# Design review: a nanobody against a jacalin-type lectin domain from fig

The target is a jacalin-type lectin domain-containing protein from *Ficus carica*; the chain used here may be one domain of it. The binder is a nanobody. Residues are numbered sequentially along each chain as given, not by an antibody scheme. Both the structures and the outcomes below were computed, not measured, and the predicted effects on binding may be mistaken.

Target sequence: MYIAKVGPWGGSGGRAWDDKSHTGINTIYLSHGDCIGSFQVIYRNQGSQPIIGVKHQCGADGFKDETIGLGVGEVIVKVSGYFGSARQHTVVRSLTFTTNRRTYGPYGKQEGEHFDFPIQRGVIVGFFGATGDVLDSIGFHLSC

Starting binder sequence: EVQLVESGGGLVQAGGSLRLSCVASGIAFSESALAWYRQPPGNERDWVATIFRDQTFYADSVKGRFTVSRDNAKNTLYLQMNSLEPEDTATYYCWDDDNKIWGQGTLVTVSS

Computed backbone of the complex, before any changes:
């Protein structure tokens, strides 16, 4: 088994964070408006209580909360979105998660530079990024 | 200052139902990840169920029989246990994952 870092996408600002690697993704919480605000993941923990990840954000008023609950056997097969200027910084503007079952999003505003990462082999086992007032950058850990 | 107190345990026949309560004080209850664990006699403490925000999670052994819920106005976490089996006999504990605090436990005995 091999773990690779993919990304990040976004700007160089904010405070870096890394949720590290787990056995899979159960739930993603995010908030969005003109960009992506907060990001928090509940990770699978085989046979035990799920791992409640740290909520990454400084609090942006007026953003809409979203819940992405992945079902049994549902895995993310593509991460896509936009990054660019908002709030006088380069930040994550939009995110879309495509699974083997459906598409979640787009969230945020689809402006700036597009990125599209189809997962040809492996599964996402964790996220990392940077956050200031909003989500500055995001990437993930891929288990192959 | 942060306290968790379980209640509602007792003796019940197989196939029966029981509702456990866990009253919390000194925490922001709506923000916490709250869980039930159980310790069967002579065994390790096993995870049963968790509630966090709009999500509930269950161990495979209790799915479809147990329901975790909470009432934020009463600072109370619940576990509704239906179709009880002798293997469900254990001391049941409330767990606050945010504060890393256990309750004292409440004994459930399921007789055949």
């Amino acid at each position: 088994m091999y773990i690779a870092k993919v990304g990040p996408w976004g700007g160089s600002g904010g405070r870096a964070w890394d949720d590290k690697s787990h056995t899979g993704i159960n739930t993603i919480y995010l908030s969005h408006g003109d960009c992506i605000g907060s990001f928090q993941v509940i990770y699978r923990n085989q046979g035990s209580q799920p791992i409640i990840g740290v909520k990454h954000q400084c609090g942006a008023d007026g953003f809409k909360d979203e819940t992405i609950g992945l079902g049994v056997g549902e895995v993310i097969v593509k991460v896509s979105g936009y990054f660019g200027s908002a709030r006088q910084h380069t930040v994550v503007r939009s995110l879309t998660f495509t699974t083997n079952r459906r598409t979640y999003g787009p969230y945020g505003k689809q402006e700036g530079e597009h990125f599209d990462f189809p997962i040809q082999r492996g599964v996402i086992v964790g996220f990392f990024g940077a956050t200031g007032d909003v989500l500055d950058s995001i990437g993930f850990h891929l288990s192959c | 200052e942060v306290q968790l107190v379980e209640s509602g345990g007792g003796l019940v026949q197989a196939g029966g139902s029981l509702r456990l309560s866990c009253v919390a004080s000194g925490i922001a209850f709506s923000e916490s990840a709250l869980a039930w664990y159980r310790q069967p006699p002579g065994n390790e403490r096993d995870w049963v169920a968790t509630i966090f925000r709009d999500q509930t999670f269950y161990a495979d052994s209790v799915k479809g029989r147990f329901t975790v819920s909470r009432d934020n106005a009463k600072n109370t976490l619940y576990l509704q246990m239906n179709s009880l089996e002798p293997e469900d006999t254990a001391t049941y504990y409330c767990w606050d994952d945010d504060n890393k605090i256990w309750g004292q436990g409440t004994l459930v005995t399921v007789s055949s």

The site posed a mixed chemical problem. Target strands contributed Asn26, Thr27, Tyr29, Gln40, Ile42, Asp65 and Thr67, while loops contributed Gly47, Ser48, Gln49, Pro50, Ile52 and Lys55. A small greasy patch, mainly Ile42, Ile52 and Pro50, was therefore ringed by polar groups that needed hydrogen-bonding partners, with one positive and one negative charge nearby.

The starting binder met this surface mostly with CDR2. Its Phe52 covered Tyr29, Gln40, Ile42 and Ile52, and its Phe57 lay against Asn26, Ile42 and Pro50. Arg53 and Asp54 supplied polar contacts, as did Thr50 and, from CDR3, Asp97, both bonded to the target's Gln49. The framework residue Trp47 rested on Ser48, Gln49 and Pro50.

## 1. p.Gln55Val

Binder Gln55, in CDR2, lay against the target's Thr27. This replacement exchanged its polar amide for a short, branched hydrocarbon.

Should p.Gln55Val be adopted, the target would be held more weakly, according to the prediction. The starting design remained the parent.

Val55 made only slight contact with target Thr27, Tyr29 and Ile42. Nearby, binder Thr50, Arg53 and Asp54 lost hydrogen bonds to Gln49, Gln40 and Thr67 respectively, although binder Tyr37 gained one to Gln49. A likely reason is that valine's side chain cannot hydrogen-bond in these polar surroundings.

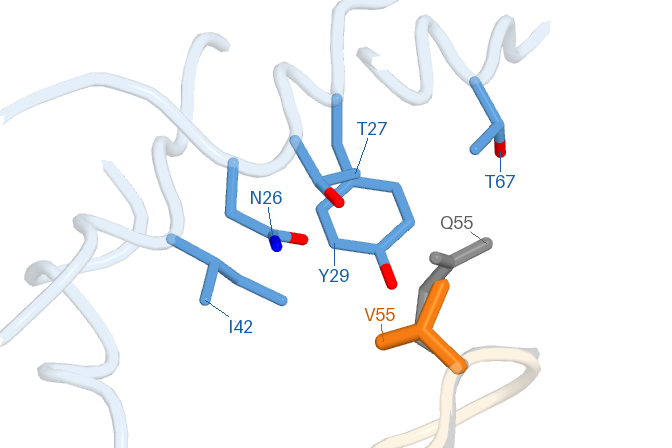
Close-up of p.Gln55Val with target Asn26, Thr27, Tyr29, Ile42 and Thr67; the old side chain is gray, the new one orange and the target's residues blue. Here and below, any dashes link polar atoms that lie close in one sampled model; the discussion ignores those that don't recur across predictions.

## 2. p.Gln55Ser

The same position was tried with serine, which is shorter than glutamine but still polar. The parent's Gln55 again started from its contact with target Thr27.

Predicted binding by the p.Gln55Ser mutant surpassed that of the parent, and Ser55 was carried forward.

Ser55 formed a hydrogen bond to the target's Tyr29, while neighboring Asp54 gave up its own bond to that residue. The gain probably reflects a compact polar side chain suiting this spot, though one bond was largely traded for another.

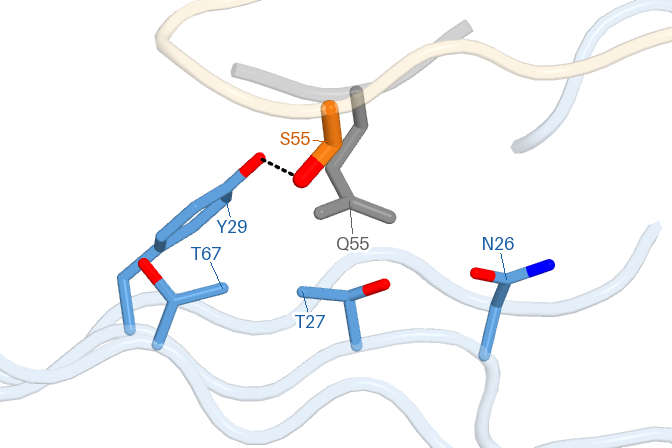
Close-up of p.Gln55Ser with target Asn26, Thr27, Tyr29 and Thr67.

## 3. p.Thr50Pro

Thr50 sits at the start of CDR2, where it both hydrogen-bonded to and lay against the target's Gln49. The replacement brought in proline's rigid ring.

The p.Thr50Pro mutant was predicted to lose affinity for the target by a large margin, so the parent stayed as it was.

Pro50 kept only a faint contact with Gln49. Binder Tyr37 picked up a hydrogen bond to the same target residue, which evidently did not compensate in the prediction. The lost contact at Gln49 probably contributed, but it seems a small change for so large a drop.

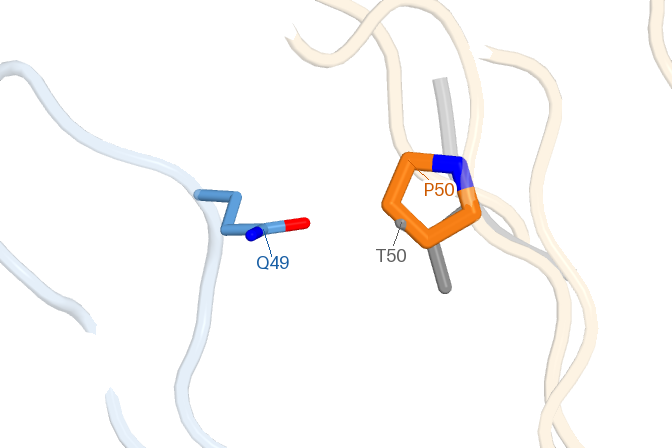
Close-up of p.Thr50Pro with target Gln49.

## 4. p.Arg53Gln

Binder Arg53, in CDR2, rested on the target's Tyr29 and hydrogen-bonded to Gln40, with its positive charge close to the target's Lys55. Glutamine kept a polar end but removed the charge and shortened the chain.

The binder carrying p.Arg53Gln was predicted to underperform the parent in binding the target. Arg53 was retained.

Gln53 still lay against Tyr29, but the hydrogen bond to Gln40 was gone. That loss probably outweighed any relief from removing the like charge near Lys55.

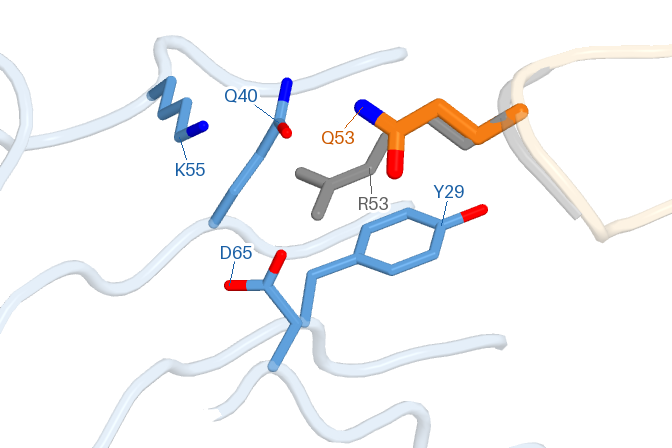
Close-up of p.Arg53Gln with target Tyr29, Gln40, Lys55 and Asp65.

## 5. p.Arg53Asn with p.Asp97Trp

This mutant joined two replacements. Arg53 had the contacts just described; Asp97, in CDR3, grazed the target's Gln49 in the parent. Asparagine is a shorter polar residue than arginine, while tryptophan put a large aromatic in place of a small acid.

My guess, following the prediction, is that p.Arg53Asn with p.Asp97Trp weakens binding severely. Neither was kept.

Asn53 held on to Tyr29 without the bond to Gln40. Trp97 spread over Gln49 and Ile52, yet binder Thr50 lost its contact with Gln49 and Asp54 its contact with Thr67. The bulky tryptophan may have disturbed its neighbors, but the pair was not separated, so neither replacement can be blamed alone.

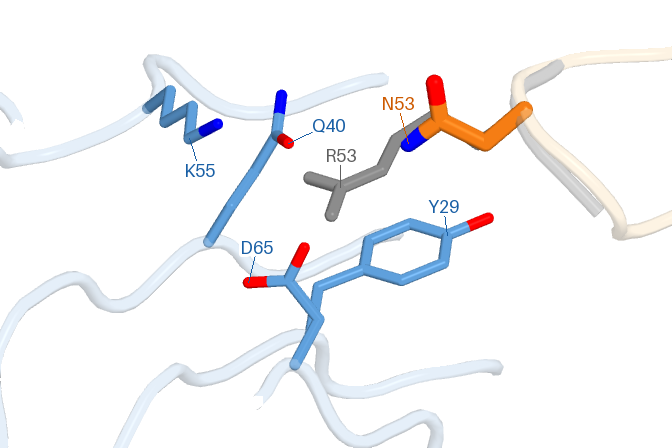
Close-up of p.Arg53Asn with target Tyr29, Gln40, Lys55 and Asp65.

## 6. p.Phe57Tyr

Phe57, near the end of CDR2, lay against target Asn26, Ile42 and Pro50. Tyrosine retained the aromatic ring and added a hydroxyl.

On the matter of p.Phe57Tyr, predicted binding improved, and the mutant became the new parent.

Tyr57 kept all three of those contacts and added a hydrogen bond to the target's Thr27. Binder Ala33 also came to rest on Ile52, and Asp54 regained its bond to Tyr29. The likeliest reason is that the hydroxyl found a polar partner while the ring still covered the greasy surface.

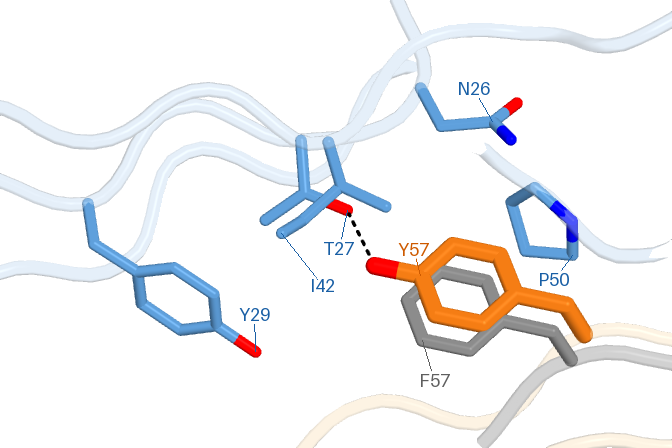
Close-up of p.Phe57Tyr with target Asn26, Thr27, Tyr29, Ile42 and Pro50.

## 7. p.Phe52Tyr

Phe52, in the middle of CDR2, covered the target's Tyr29, Gln40, Ile42 and Ile52, and its backbone hydrogen-bonded to Tyr29. This replacement also added a hydroxyl to an aromatic ring.

Should p.Phe52Tyr be adopted, the target would, by prediction, be held far more weakly. Phe52 stayed.

The model gave no dependable placement for this mutant, so its new contacts cannot be read. One possible reason is that the added hydroxyl was poorly accommodated beside the two isoleucines.

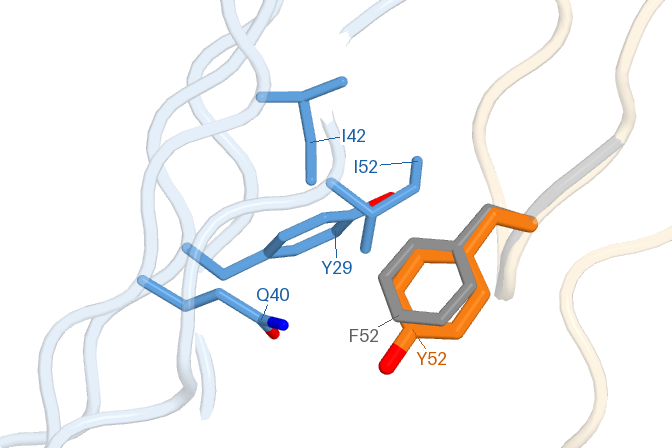
Close-up of p.Phe52Tyr, with the mutant laid onto the parent's pose, and target Tyr29, Gln40, Ile42 and Ile52.

## 8. p.Arg53Tyr

Position 53 was revisited with an aromatic residue. The parent's Arg53 still rested on the target's Tyr29, bonded to Gln40 and sat near Lys55.

Predicted binding by the p.Arg53Tyr mutant trailed far behind that of the parent, which was left unchanged.

Again the binding pose could not be trusted, and no contacts explain the size of the drop. Perhaps a bulky, uncharged ring was a poor substitute for arginine's flexible, charged chain.

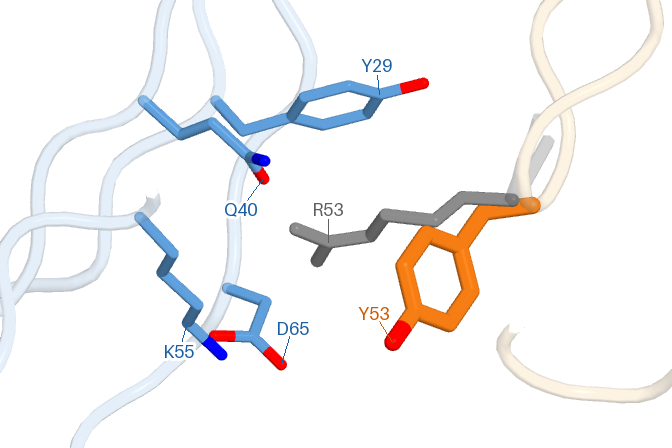
Close-up of p.Arg53Tyr, with the mutant laid onto the parent's pose, and target Tyr29, Gln40, Lys55 and Asp65.

## 9. p.Tyr57Phe with p.Asp97Ser

One replacement removed the hydroxyl from Tyr57, which bonded to target Thr27 and lay against Asn26, Ile42 and Pro50. The other exchanged Asp97, hydrogen-bonded to Gln49, for a smaller, uncharged serine.

The double mutant was predicted to lose affinity for the target, and the parent kept both original residues.

Phe57 retained its ring contacts but not the bond to Thr27; Ser97 preserved the bond to Gln49. Elsewhere, Thr50 lost its bond to Gln49 as Tyr37 gained one, and Asp54 lost its bond to Tyr29. The missing tyrosine hydroxyl is a plausible cause, although the contribution of serine was not isolated.

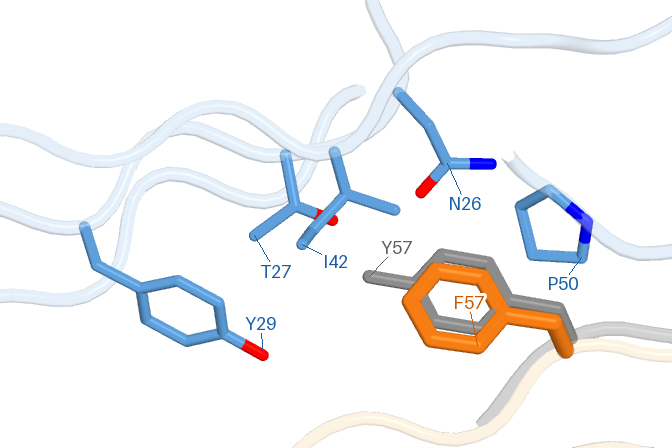
Close-up of p.Tyr57Phe with target Asn26, Thr27, Tyr29, Ile42 and Pro50.

## 10. p.Ala28Asp with p.Thr50Leu

Ala28, in CDR1, had no steady contact with the target, and here became acidic. Thr50 bonded to Gln49 and lay against Gln49 and Pro50; leucine replaced its hydroxyl with a larger greasy side chain.

The binder carrying both replacements was predicted to outperform the parent in binding the target. Both were carried forward.

Leu50 covered Gln49, Pro50 and Ile52, while binder Tyr37 gained a hydrogen bond and closer contact with Gln49. Asp28 still had no steady contact. Leucine's added greasy surface probably suited Pro50 and Ile52, but the two replacements were never tested apart.

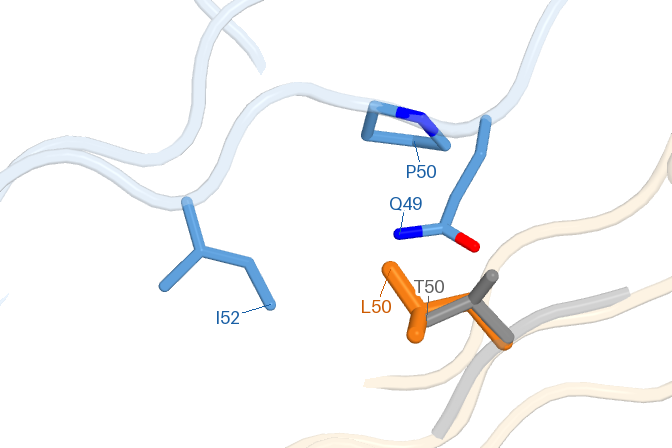
Close-up of p.Thr50Leu with target Gln49, Pro50 and Ile52.

## 11. p.Phe52Pro with p.Tyr57Arg

This mutant replaced both large CDR2 aromatics. Phe52 covered Tyr29, Gln40, Ile42 and Ile52; Tyr57 covered Asn26, Ile42 and Pro50 and bonded to Thr27. Proline and arginine took their places.

My guess, again from the prediction, is that p.Phe52Pro with p.Tyr57Arg weakens binding drastically. The parent was unchanged.

No reliable pose emerged. Losing two aromatic rings over the greasy patch is a reasonable explanation, but the damage cannot be divided between them.

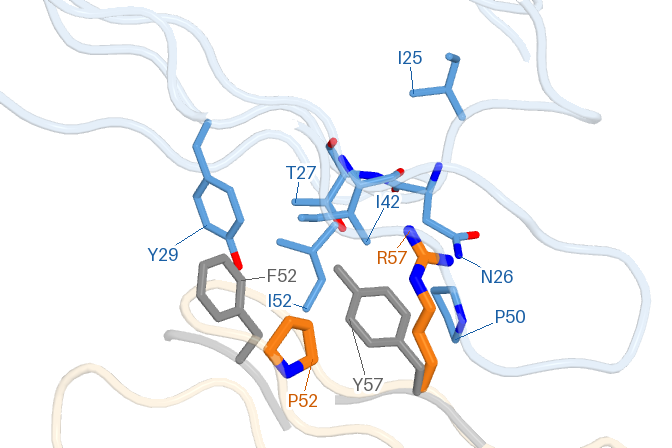
Close-up of p.Phe52Pro and p.Tyr57Arg, with the mutant laid onto the parent's pose, and target Ile25, Asn26, Thr27, Tyr29, Ile42, Pro50 and Ile52.

## 12. p.Asp54Ala with p.Trp95Gln

Asp54, in CDR2, hydrogen-bonded to target Tyr29 and Thr67 and lay against Thr67. Trp95, in CDR3, made only marginal contact with Gln49. Alanine and glutamine replaced them.

On the matter of p.Asp54Ala with p.Trp95Gln, predicted binding suffered, and neither was adopted.

Ala54 retained just a slight touch on Tyr29, Gln95 was as marginal as Trp95, and binder Ala33 lost its contact with Ile52. The loss of aspartate's polar contacts is the likelier reason, though the pair leaves this unproven.

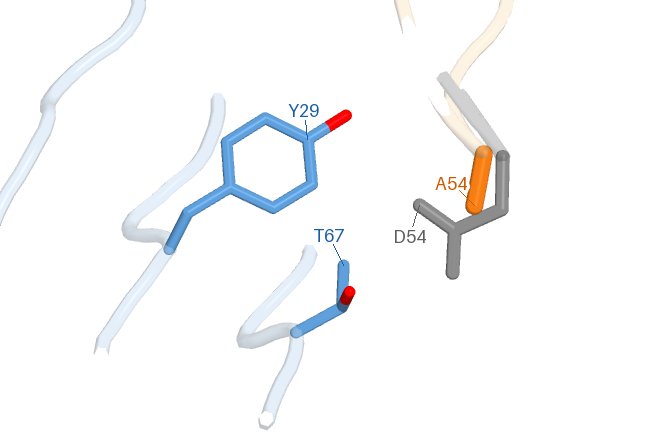
Close-up of p.Asp54Ala with target Tyr29 and Thr67.

## 13. p.Ser55Gln

This replacement restored the original glutamine in the improved background. The parent's Ser55 hydrogen-bonded to the target's Tyr29.

Should p.Ser55Gln be adopted, the target would be expected to be held about equally tightly. Ser55 was kept.

Gln55 lay against Thr67 instead of bonding to Tyr29. Both side chains are polar, and the new contact may have offset the lost bond; the earlier preference for serine had faded in this background.

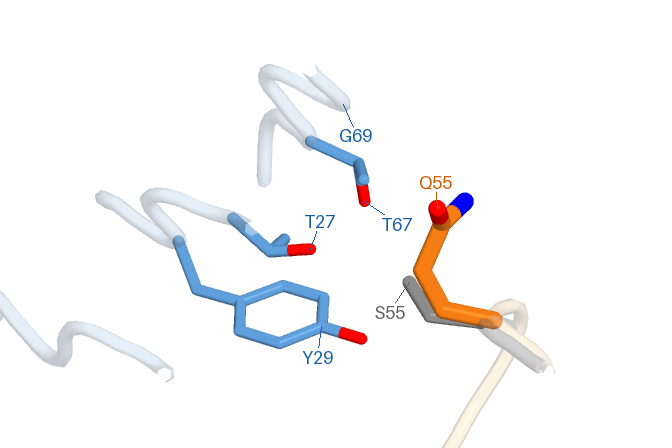
Close-up of p.Ser55Gln with target Thr27, Tyr29, Thr67 and Gly69.

## 14. p.Ala35Leu

Ala35, in CDR1, only brushed the target's Gln49. Leucine made this small side chain considerably larger.

Predicted binding by the p.Ala35Leu mutant trailed far behind that of the parent, so Ala35 remained.

Leu35 touched Gln49 no better. Around it, Ala33 lost contact with Ile52, and both Tyr37 and Leu50 lost contact with Gln49. The extra bulk probably displaced these binder neighbors.

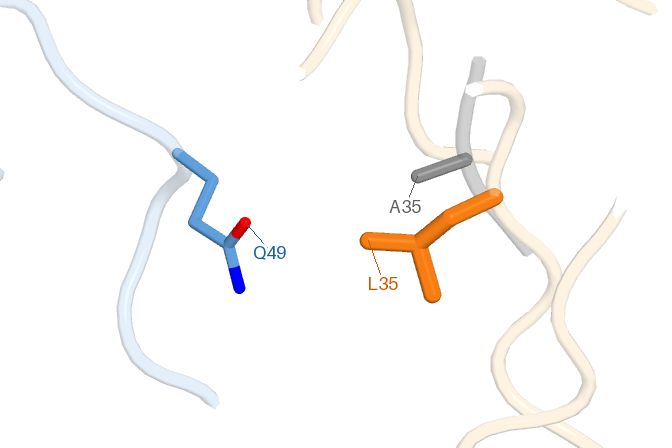
Close-up of p.Ala35Leu with target Gln49.

## 15. p.Tyr57Gln with p.Asp97Ser

Tyr57 bonded to target Thr27 and covered Asn26, Ile42 and Pro50, while Asp97 bonded to Gln49. Here glutamine replaced the aromatic, alongside serine at position 97.

This double mutant was predicted to lose affinity for the target, and the parent stood.

Gln57 bonded to Asn26 and touched Pro50, but lost Ile42 and Thr27. Ser97 kept its bond to Gln49, whereas Ser55 lost its bond to Tyr29. Glutamine's lack of an aromatic ring probably mattered, with serine's share unresolved.

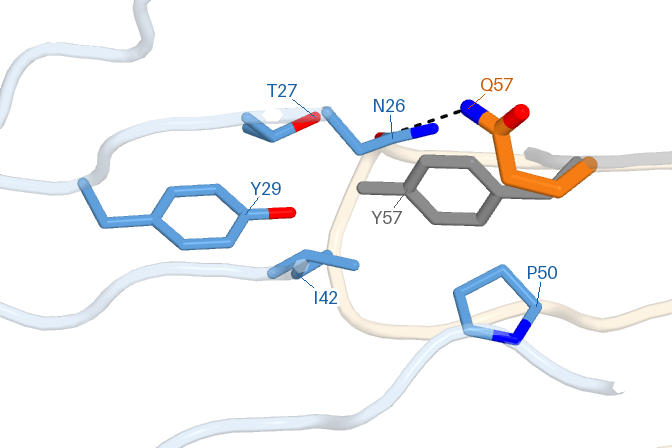
Close-up of p.Tyr57Gln with target Asn26, Thr27, Tyr29, Ile42 and Pro50.

## 16. p.Asp97Asn

Asp97 hydrogen-bonded to the target's Gln49. Asparagine preserved its approximate size and polarity while removing the negative charge.

The binder carrying p.Asp97Asn was predicted to match the parent in binding the target; Asp97 was retained.

Asn97 also bonded to Gln49. The charge therefore seemed unimportant here, presumably because Gln49 is neutral.

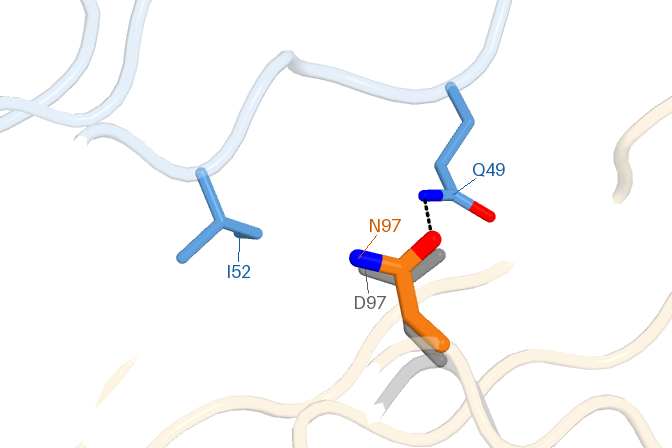
Close-up of p.Asp97Asn with target Gln49 and Ile52.

## The final design and what this target wants

The best design overall was the parent established by p.Ala28Asp with p.Thr50Leu, which also carried p.Gln55Ser and p.Phe57Tyr. It was predicted to bind far better than the starting design.

Final binder sequence: EVQLVESGGGLVQAGGSLRLSCVASGIDFSESALAWYRQPPGNERDWVALIFRDSTYYADSVKGRFTVSRDNAKNTLYLQMNSLEPEDTATYYCWDDDNKIWGQGTLVTVSS

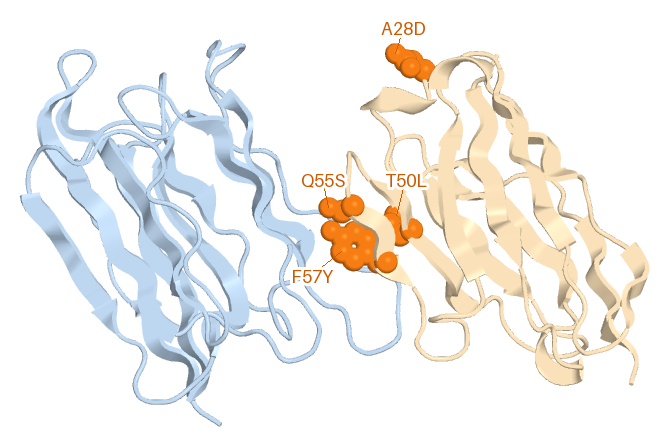
The whole final complex, with the target pale blue, the binder pale orange and the side chains that differ from the start as orange spheres.

The predictions favored a CDR2-centered interface that covered the greasy patch without neglecting its polar rim. Phenylalanine was the best residue tried at 52, over Tyr29, Ile42 and Ile52; even tyrosine was predicted to be much worse. At 57, tyrosine was favored because it combined ring contacts with a bond to Thr27. Leucine at 50 looked well suited to Pro50 and Ile52, although its benefit was never separated from that of Asp28, and proline there was strongly disfavored.

Around that core, arginine was favored at 53, despite Lys55 nearby. Aspartate at 54 appeared useful for reaching Tyr29 and Thr67, with some doubt because its removal was tested only alongside a second change. Position 55 favored a polar side chain: serine and glutamine were comparable in the later background, while valine was worse in the original one. At 97, aspartate and asparagine served equally for Gln49; serine and tryptophan appeared only in weaker double mutants, so their own effects remain uncertain.

The predictions also advised against added bulk at 35, where leucine upset neighboring contacts. Trp47, Ala33 and Tyr37 contributed to the final modelled interface but were never varied, so their importance remains untested.